Researcher: The target is the FAD assembly factor SdhE, from unclassified Gammaproteobacteria.

Target sequence: MEENNLKKLRWACRRGMLELDVLLGNFLKGGYPQLTEVHQKQFSRLLTFPDPVLLAWLLGKETPVEAEMAHMVDLIRRHASHSR

Starting minibinder: NEEEEEEEEEEELEEILEMLHKMRVILHRILRRVPEGNKKAKIFLKIMISLTKEFQDIVFELPVSQ

Co-folded model of the target and the binder:
Amino acid sequence: MEENNLKKLRWACRRGMLELDVLLGNFLKGGYPQLTEVHQKQFSRLLTFPDPVLLAWLLGKETPVEAEMAHMVDLIRRHASHSR
Amino acid sequence: NEEEEEEEEEEELEEILEMLHKMRVILHRILRRVPEGNKKAKIFLKIMISLTKEFQDIVFELPVSQ
């Protein structure tokens, strides 16, 4: 149940773009387990967005209009700046 | 035995998922090289990338053991 869902998330994070694969993969490993169930579902929803949209958001070139996605993007970007 | 057979089937599905990821890598590399004016090729490549994600979902629905 949770293990199968995590496997699905792991593969969903692998977009085929190095920048996204590193950012999403590192967050899934170190940040995602510490999220509430609500925020974990928001991460899953974030992964449904197209690759160019995610790249623009995660590189800080655009900010999501929706507050929940903006918060999730901020969490991922903060994780990337601390884990390096 | 059943554990060993189940592990081999799971490994095969993971190999398929890895191949789909490699395909997305290749498609993104091609997409980066398409001239901005060639909108038809850009749209086609974006559709192909989206389809690999649909295929990934199908793989997760495949039986691991029978």

Modeller: All structures and binding effects here are computed, and experiments would be needed to confirm them.

Researcher: What does L17V do, in the binder's first helix?

Modeller: The mutant scores below the starting design, which remains the working design. Leu17 rests against the target's Trp11, and with valine there is no reliable bound arrangement. The shorter side chain may not reach the indole ring.

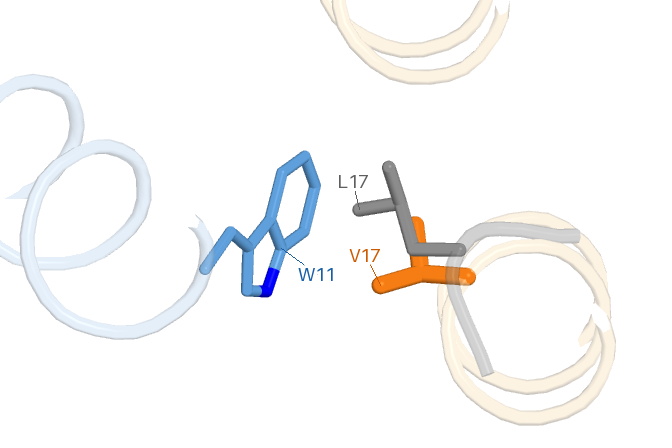
L17V beside target Trp11, with the old side chain gray, the new one orange and target residues blue. Only one of the repeated predictions is pictured each time, with dashes for its possible hydrogen bonds; some don't hold up in repeat predictions, and the text doesn't count them.

Researcher: And H28Y, further along that helix?

Modeller: It is a better predicted binder and becomes the working design. Like histidine, tyrosine lies against the target's Gly16, Met17 and Asp51 and hydrogen-bonds to Asp51. Histidine's bond to the backbone of target Arg15 goes, but binder Arg24 gains one there. The larger ring may cover this patch more fully.

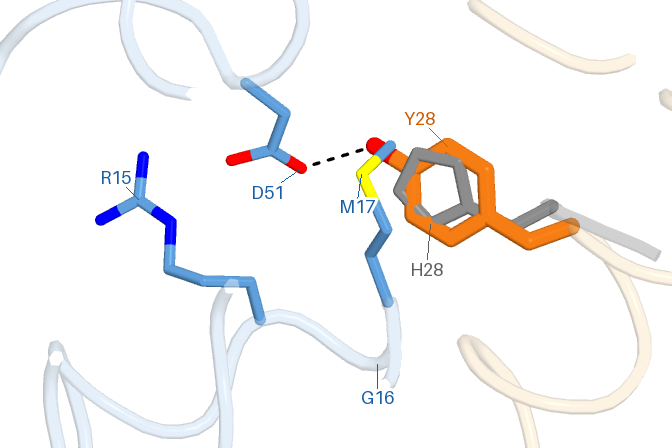
H28Y with target Arg15, Gly16, Met17 and Asp51.

Researcher: What about E14G?

Modeller: It scores about level with the working design and is not kept. Binder Glu14 leans on the target's Trp11, whereas glycine hardly reaches it, so that contact seems dispensable.

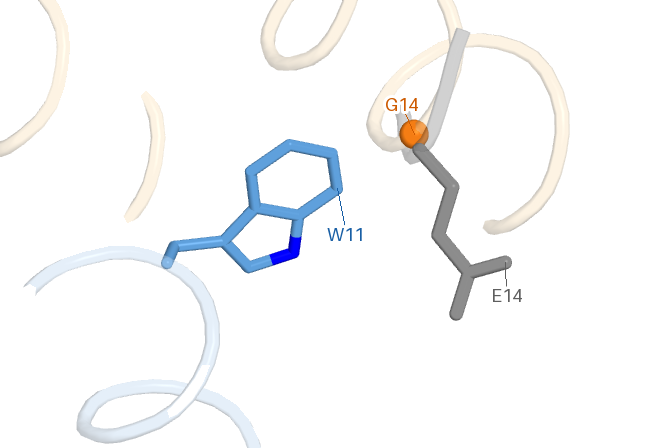
E14G beside target Trp11.

Researcher: How does Y28K fare?

Modeller: It scores far below the working design. Tyrosine's packing and hydrogen bond give way to an uncertain placement of the binder. Lysine could in principle pair with the target's Asp51, but a flexible chain probably cannot replace a flat ring.

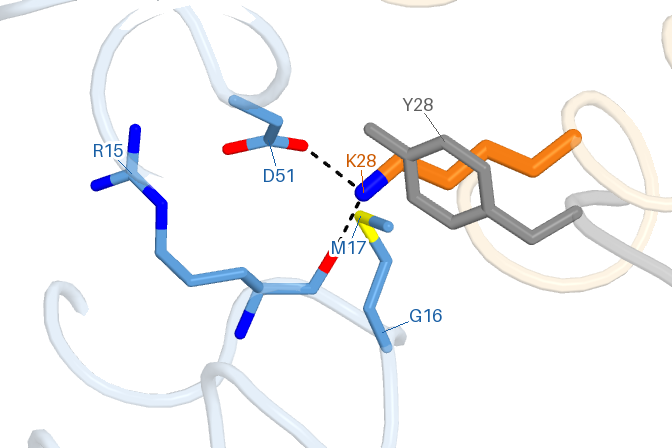
Y28K with target Arg15, Gly16, Met17 and Asp51.

Researcher: And K53Q, in the second helix?

Modeller: Predicted binding is essentially unchanged, so Lys53 stays. Lysine forms a salt bridge with the target's Asp51 but sits near its positive Arg15. Glutamine avoids that repulsion and hydrogen-bonds to Asp51 instead, so gain and loss may cancel.

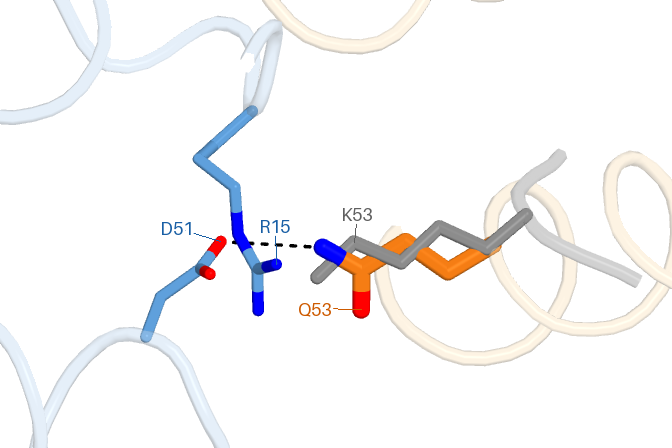
K53Q with target Arg15 and Asp51.

Researcher: What happens with Y28I?

Modeller: That mutant is a much poorer predicted binder, and no dependable complex emerges. Isoleucine is branched and cannot hydrogen-bond to the target's Asp51 as tyrosine does, which suggests that hydrophobicity alone is insufficient here.

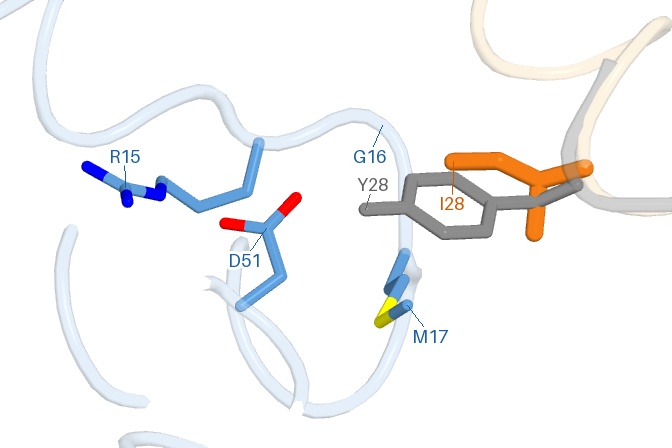
Y28I with target Arg15, Gly16, Met17 and Asp51.

Researcher: What about L17F+Y28R+Q56R?

Modeller: Together they score far below the working design, with no trustworthy binding position. They replace Leu17 and Gln56, which both meet the target's Trp11, as well as Tyr28. Losing that tyrosine is a plausible cause, but the three effects cannot be separated.

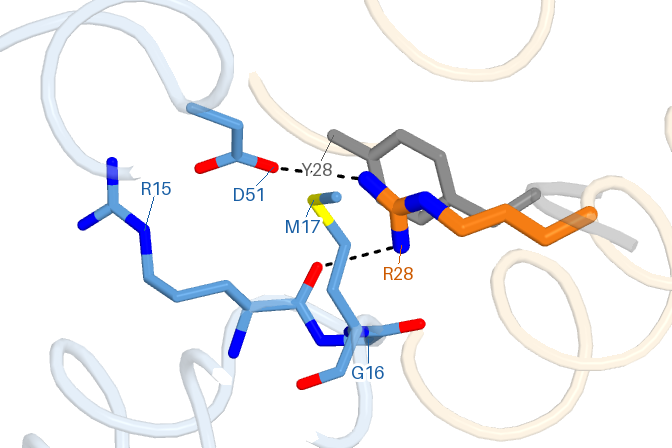
Y28R with target Arg15, Gly16, Met17 and Asp51.

Researcher: And Y28F?

Modeller: It is a poorer predicted binder, so Tyr28 stays. Phenylalanine still covers the target's Gly16, Met17 and Asp51, but lacks the hydroxyl that bonds to Asp51. Binder Arg24 also stops packing against target Arg15. The ring appears to hold the binder in place, with the hydroxyl adding to its grip.

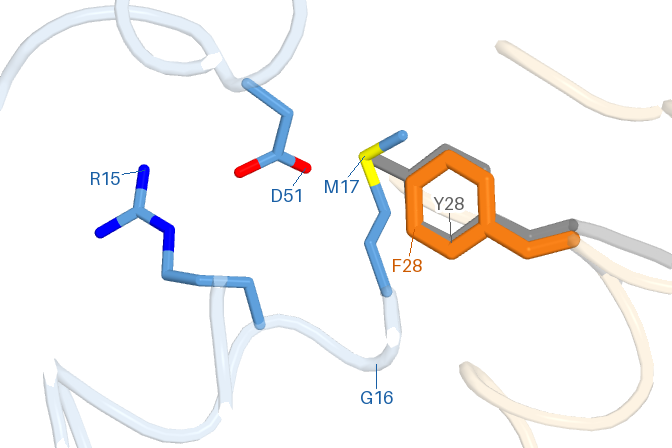
Y28F with target Arg15, Gly16, Met17 and Asp51.

Researcher: What does the charge reversal E10K do?

Modeller: It scores much the same and is set aside. Glu10's salt bridge to the target's Lys7 disappears, and the new lysine finds no lasting partner. Binder Glu14 takes over the bridge, which may compensate.

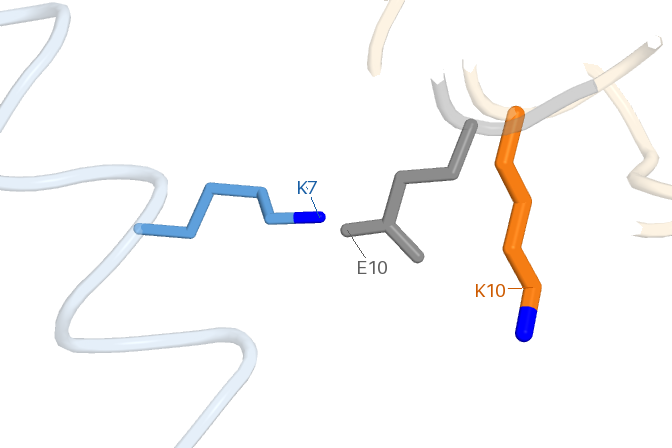
E10K beside target Lys7.

Researcher: And R32N, late in the first helix?

Modeller: The prediction hardly moves, and Arg32 stays. Arginine pairs with the target's Glu19, while asparagine makes no persistent contact, so this salt bridge seems to contribute little.

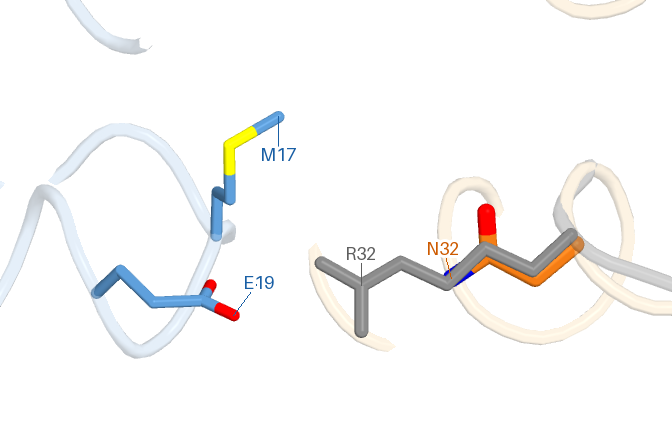
R32N with target Met17 and Glu19.

Researcher: How about E12I, in the same helix?

Modeller: This mutant scores above the working design and replaces it. Neither glutamate nor isoleucine steadily touches the target, though binder Glu14 now packs against target Lys7 and forms a salt bridge with it. Any benefit is probably indirect, perhaps from easing charge crowding in a glutamate-rich helix.

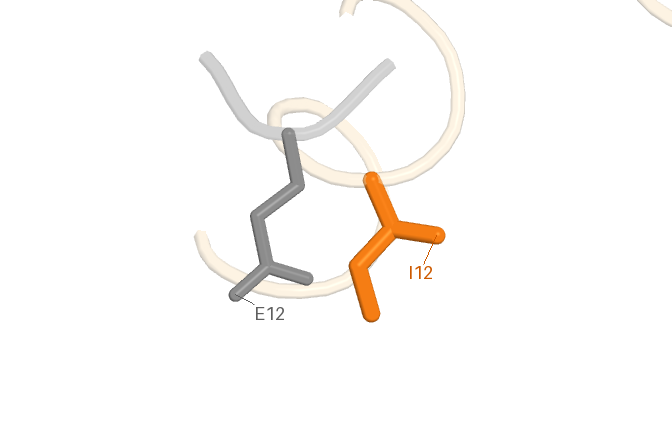
E12I, with no target residue close enough to be drawn.

Researcher: What about Q56M, in the second helix?

Modeller: It scores below the working design. Glutamine packs against the target's Trp11 and hydrogen-bonds to its backbone, whereas methionine only grazes Trp11 and Arg14. Binder Arg24 gains a salt bridge to target Asp51, but loses its bond to the Arg14 backbone and its packing on Arg15. The amide may help keep these contacts aligned.

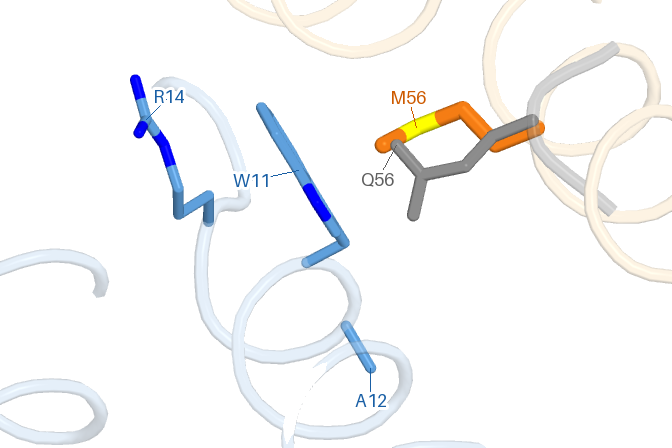
Q56M with target Trp11, Ala12 and Arg14.

Researcher: And R24Q, in the first helix?

Modeller: The result is a poorer predicted binder. Arg24 hydrogen-bonds to the backbone of the target's Arg14 and Arg15, while the shorter glutamine merely brushes that loop. Binder Lys53 picks up a bond to the Arg15 backbone, but Gln56 loses its packing on target Trp11. Arginine's reach and multiple hydrogen-bond donors probably suit the loop's carbonyls.

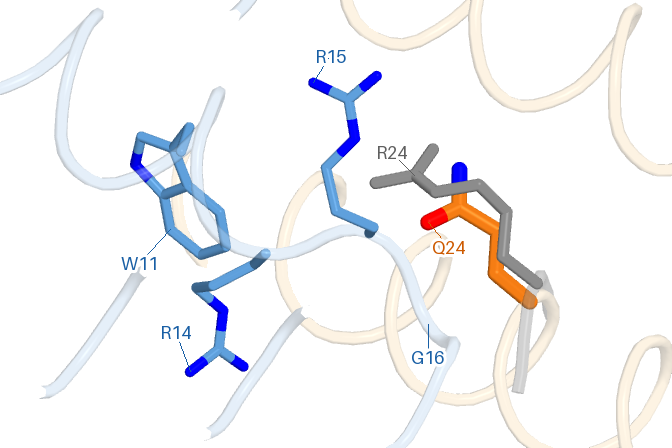
R24Q with target Trp11, Arg14, Arg15 and Gly16.

Researcher: How does H21Y+V34T+K42R do?

Modeller: It is a better predicted binder, and all three changes enter the working design. His21, in the first helix, hydrogen-bonds to the target's Arg14 and Asp21. Tyrosine keeps only the Asp21 bond but extends the packing from Arg14 to Gly16 and Asp21. Binder positions 34, in a loop, and 42, in the second helix, have no steady contact before or after. Tyrosine is thus the likeliest contributor, though no mutant isolates it.

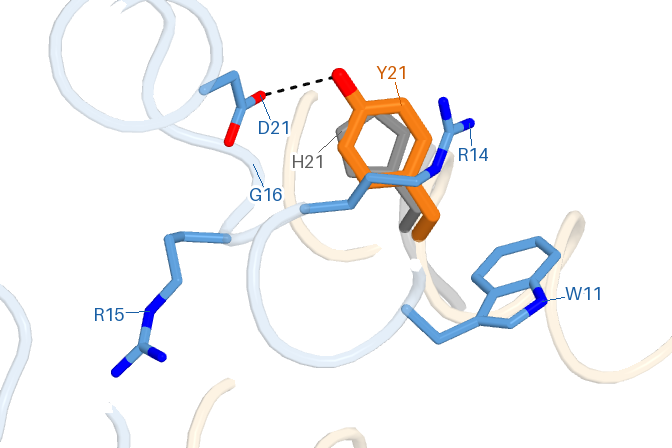
H21Y with target Trp11, Arg14, Arg15, Gly16 and Asp21.

Researcher: What does R24Q do on this background?

Modeller: Again it scores below the working design. Both bonds from position 24 to the target's loop vanish, and binder Lys53's new bond to the Arg15 backbone apparently cannot make up for them. Binder Gln56 also loses its hold on target Trp11, and binder Phe60 its contact with target Lys7.

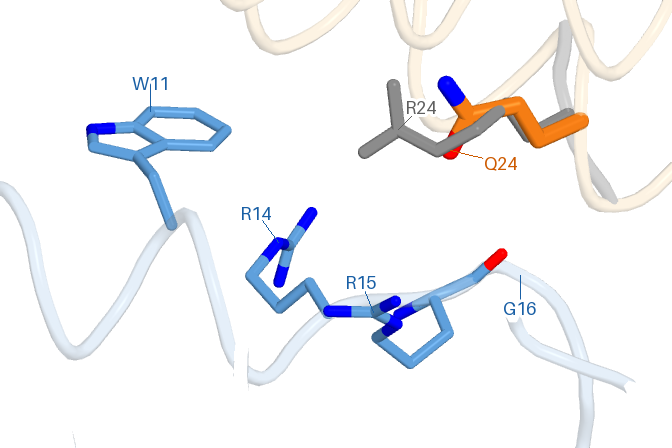
R24Q with target Trp11, Arg14, Arg15 and Gly16.

Researcher: And R24Q+F55K+S65N?

Modeller: That combination is a far poorer predicted binder, with no credible docking. Beforehand, Phe55 has no steady target contact and Ser65 only skims the target's Asn4. The drop exceeds that of R24Q alone, so the other changes probably add to it. Lysine at 55 might disturb the binder's own packing.

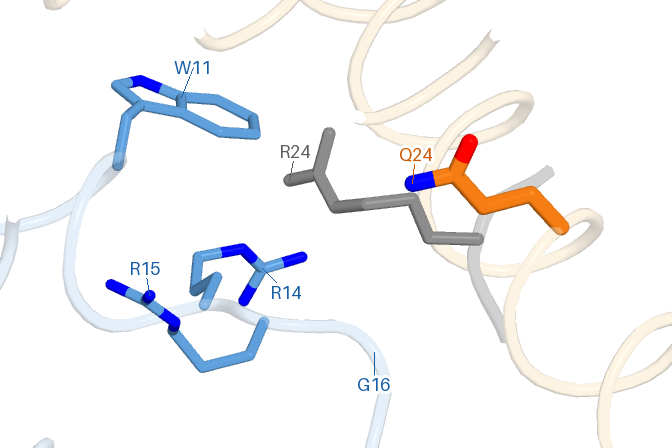
R24Q, laid onto the earlier design's pose, with target Trp11, Arg14, Arg15 and Gly16.

Researcher: What about Q56M on the present working design?

Modeller: It scores below it. Methionine does pack against the target's Trp11 this time, but cannot hydrogen-bond to its backbone. Binder Arg24 again trades its bond to the target's Arg14 backbone for a salt bridge with Asp51, and binder Lys53 loses its own bridge there. Binder Glu61 gains one to target Lys8. Packing alone seems not to replace glutamine's amide.

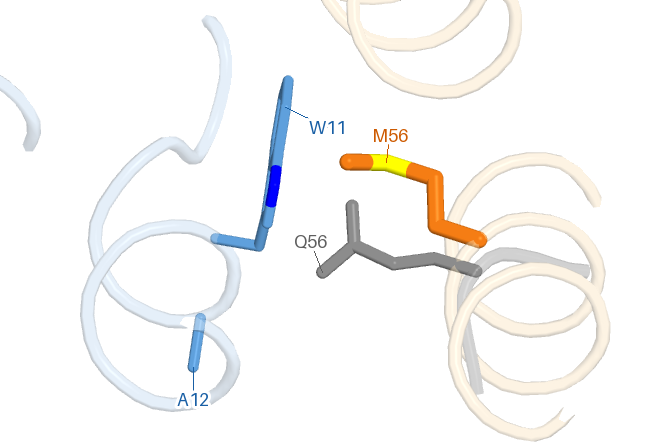
Q56M with target Trp11 and Ala12.

Researcher: And S65Y, in the binder's tail?

Modeller: It scores above the working design and is carried forward. Serine scarcely meets the target's Asn4, whereas Tyr65 makes a backbone hydrogen bond with it. That contact does not explain why tyrosine in particular helps, though it may reposition the tail.

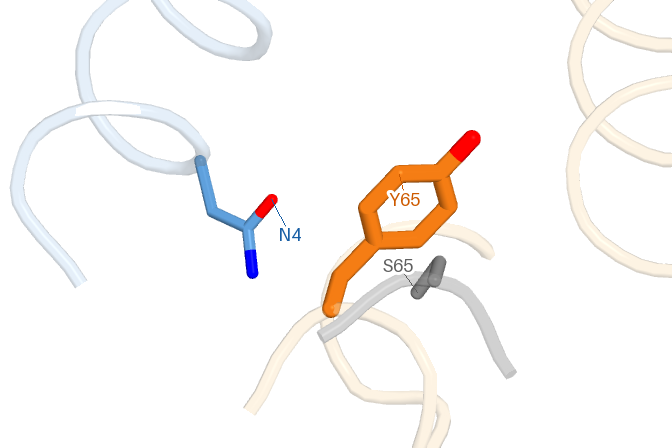
S65Y beside target Asn4.

Researcher: Which design comes out best overall?

Modeller: The one carrying E12I+H21Y+H28Y+V34T+K42R+S65Y. It is a far better predicted binder than the starting design, with a confidently modelled interface.

Final sequence: NEEEEEEEEEEILEEILEMLYKMRVILYRILRRTPEGNKKARIFLKIMISLTKEFQDIVFELPVYQ

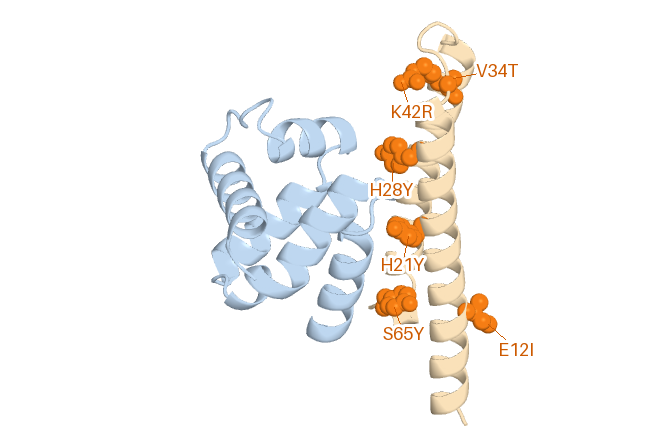
The whole final complex, with the target pale blue, the binder pale orange and side chains that differ from the start as orange spheres.

Researcher: What does this target want from a binder?

Modeller: The predictions favor a close fit along the target's loop from Arg14 to Met17. Binder position 28 does best with tyrosine, its ring over Gly16 and Met17 and its hydroxyl at Asp51. Position 24 favors arginine, reaching the loop's backbone. Tyrosine at 21 fits against the loop and target Asp21, though its benefit is only seen alongside other changes.

Around the target's Trp11, they favor binder Leu17 for packing and Gln56 for a backbone hydrogen bond. Binder Glu18 and Phe60 also pack there but are untested. Away from this center, Ile12 and Tyr65 improve predicted binding for less certain reasons, while the salt bridges from binder positions 10, 32 and 53 each look replaceable.

The changes to avoid are shortening Leu17 or Arg24, swapping Gln56's amide for a nonpolar side chain, and removing Tyr28's hydroxyl or, above all, its ring.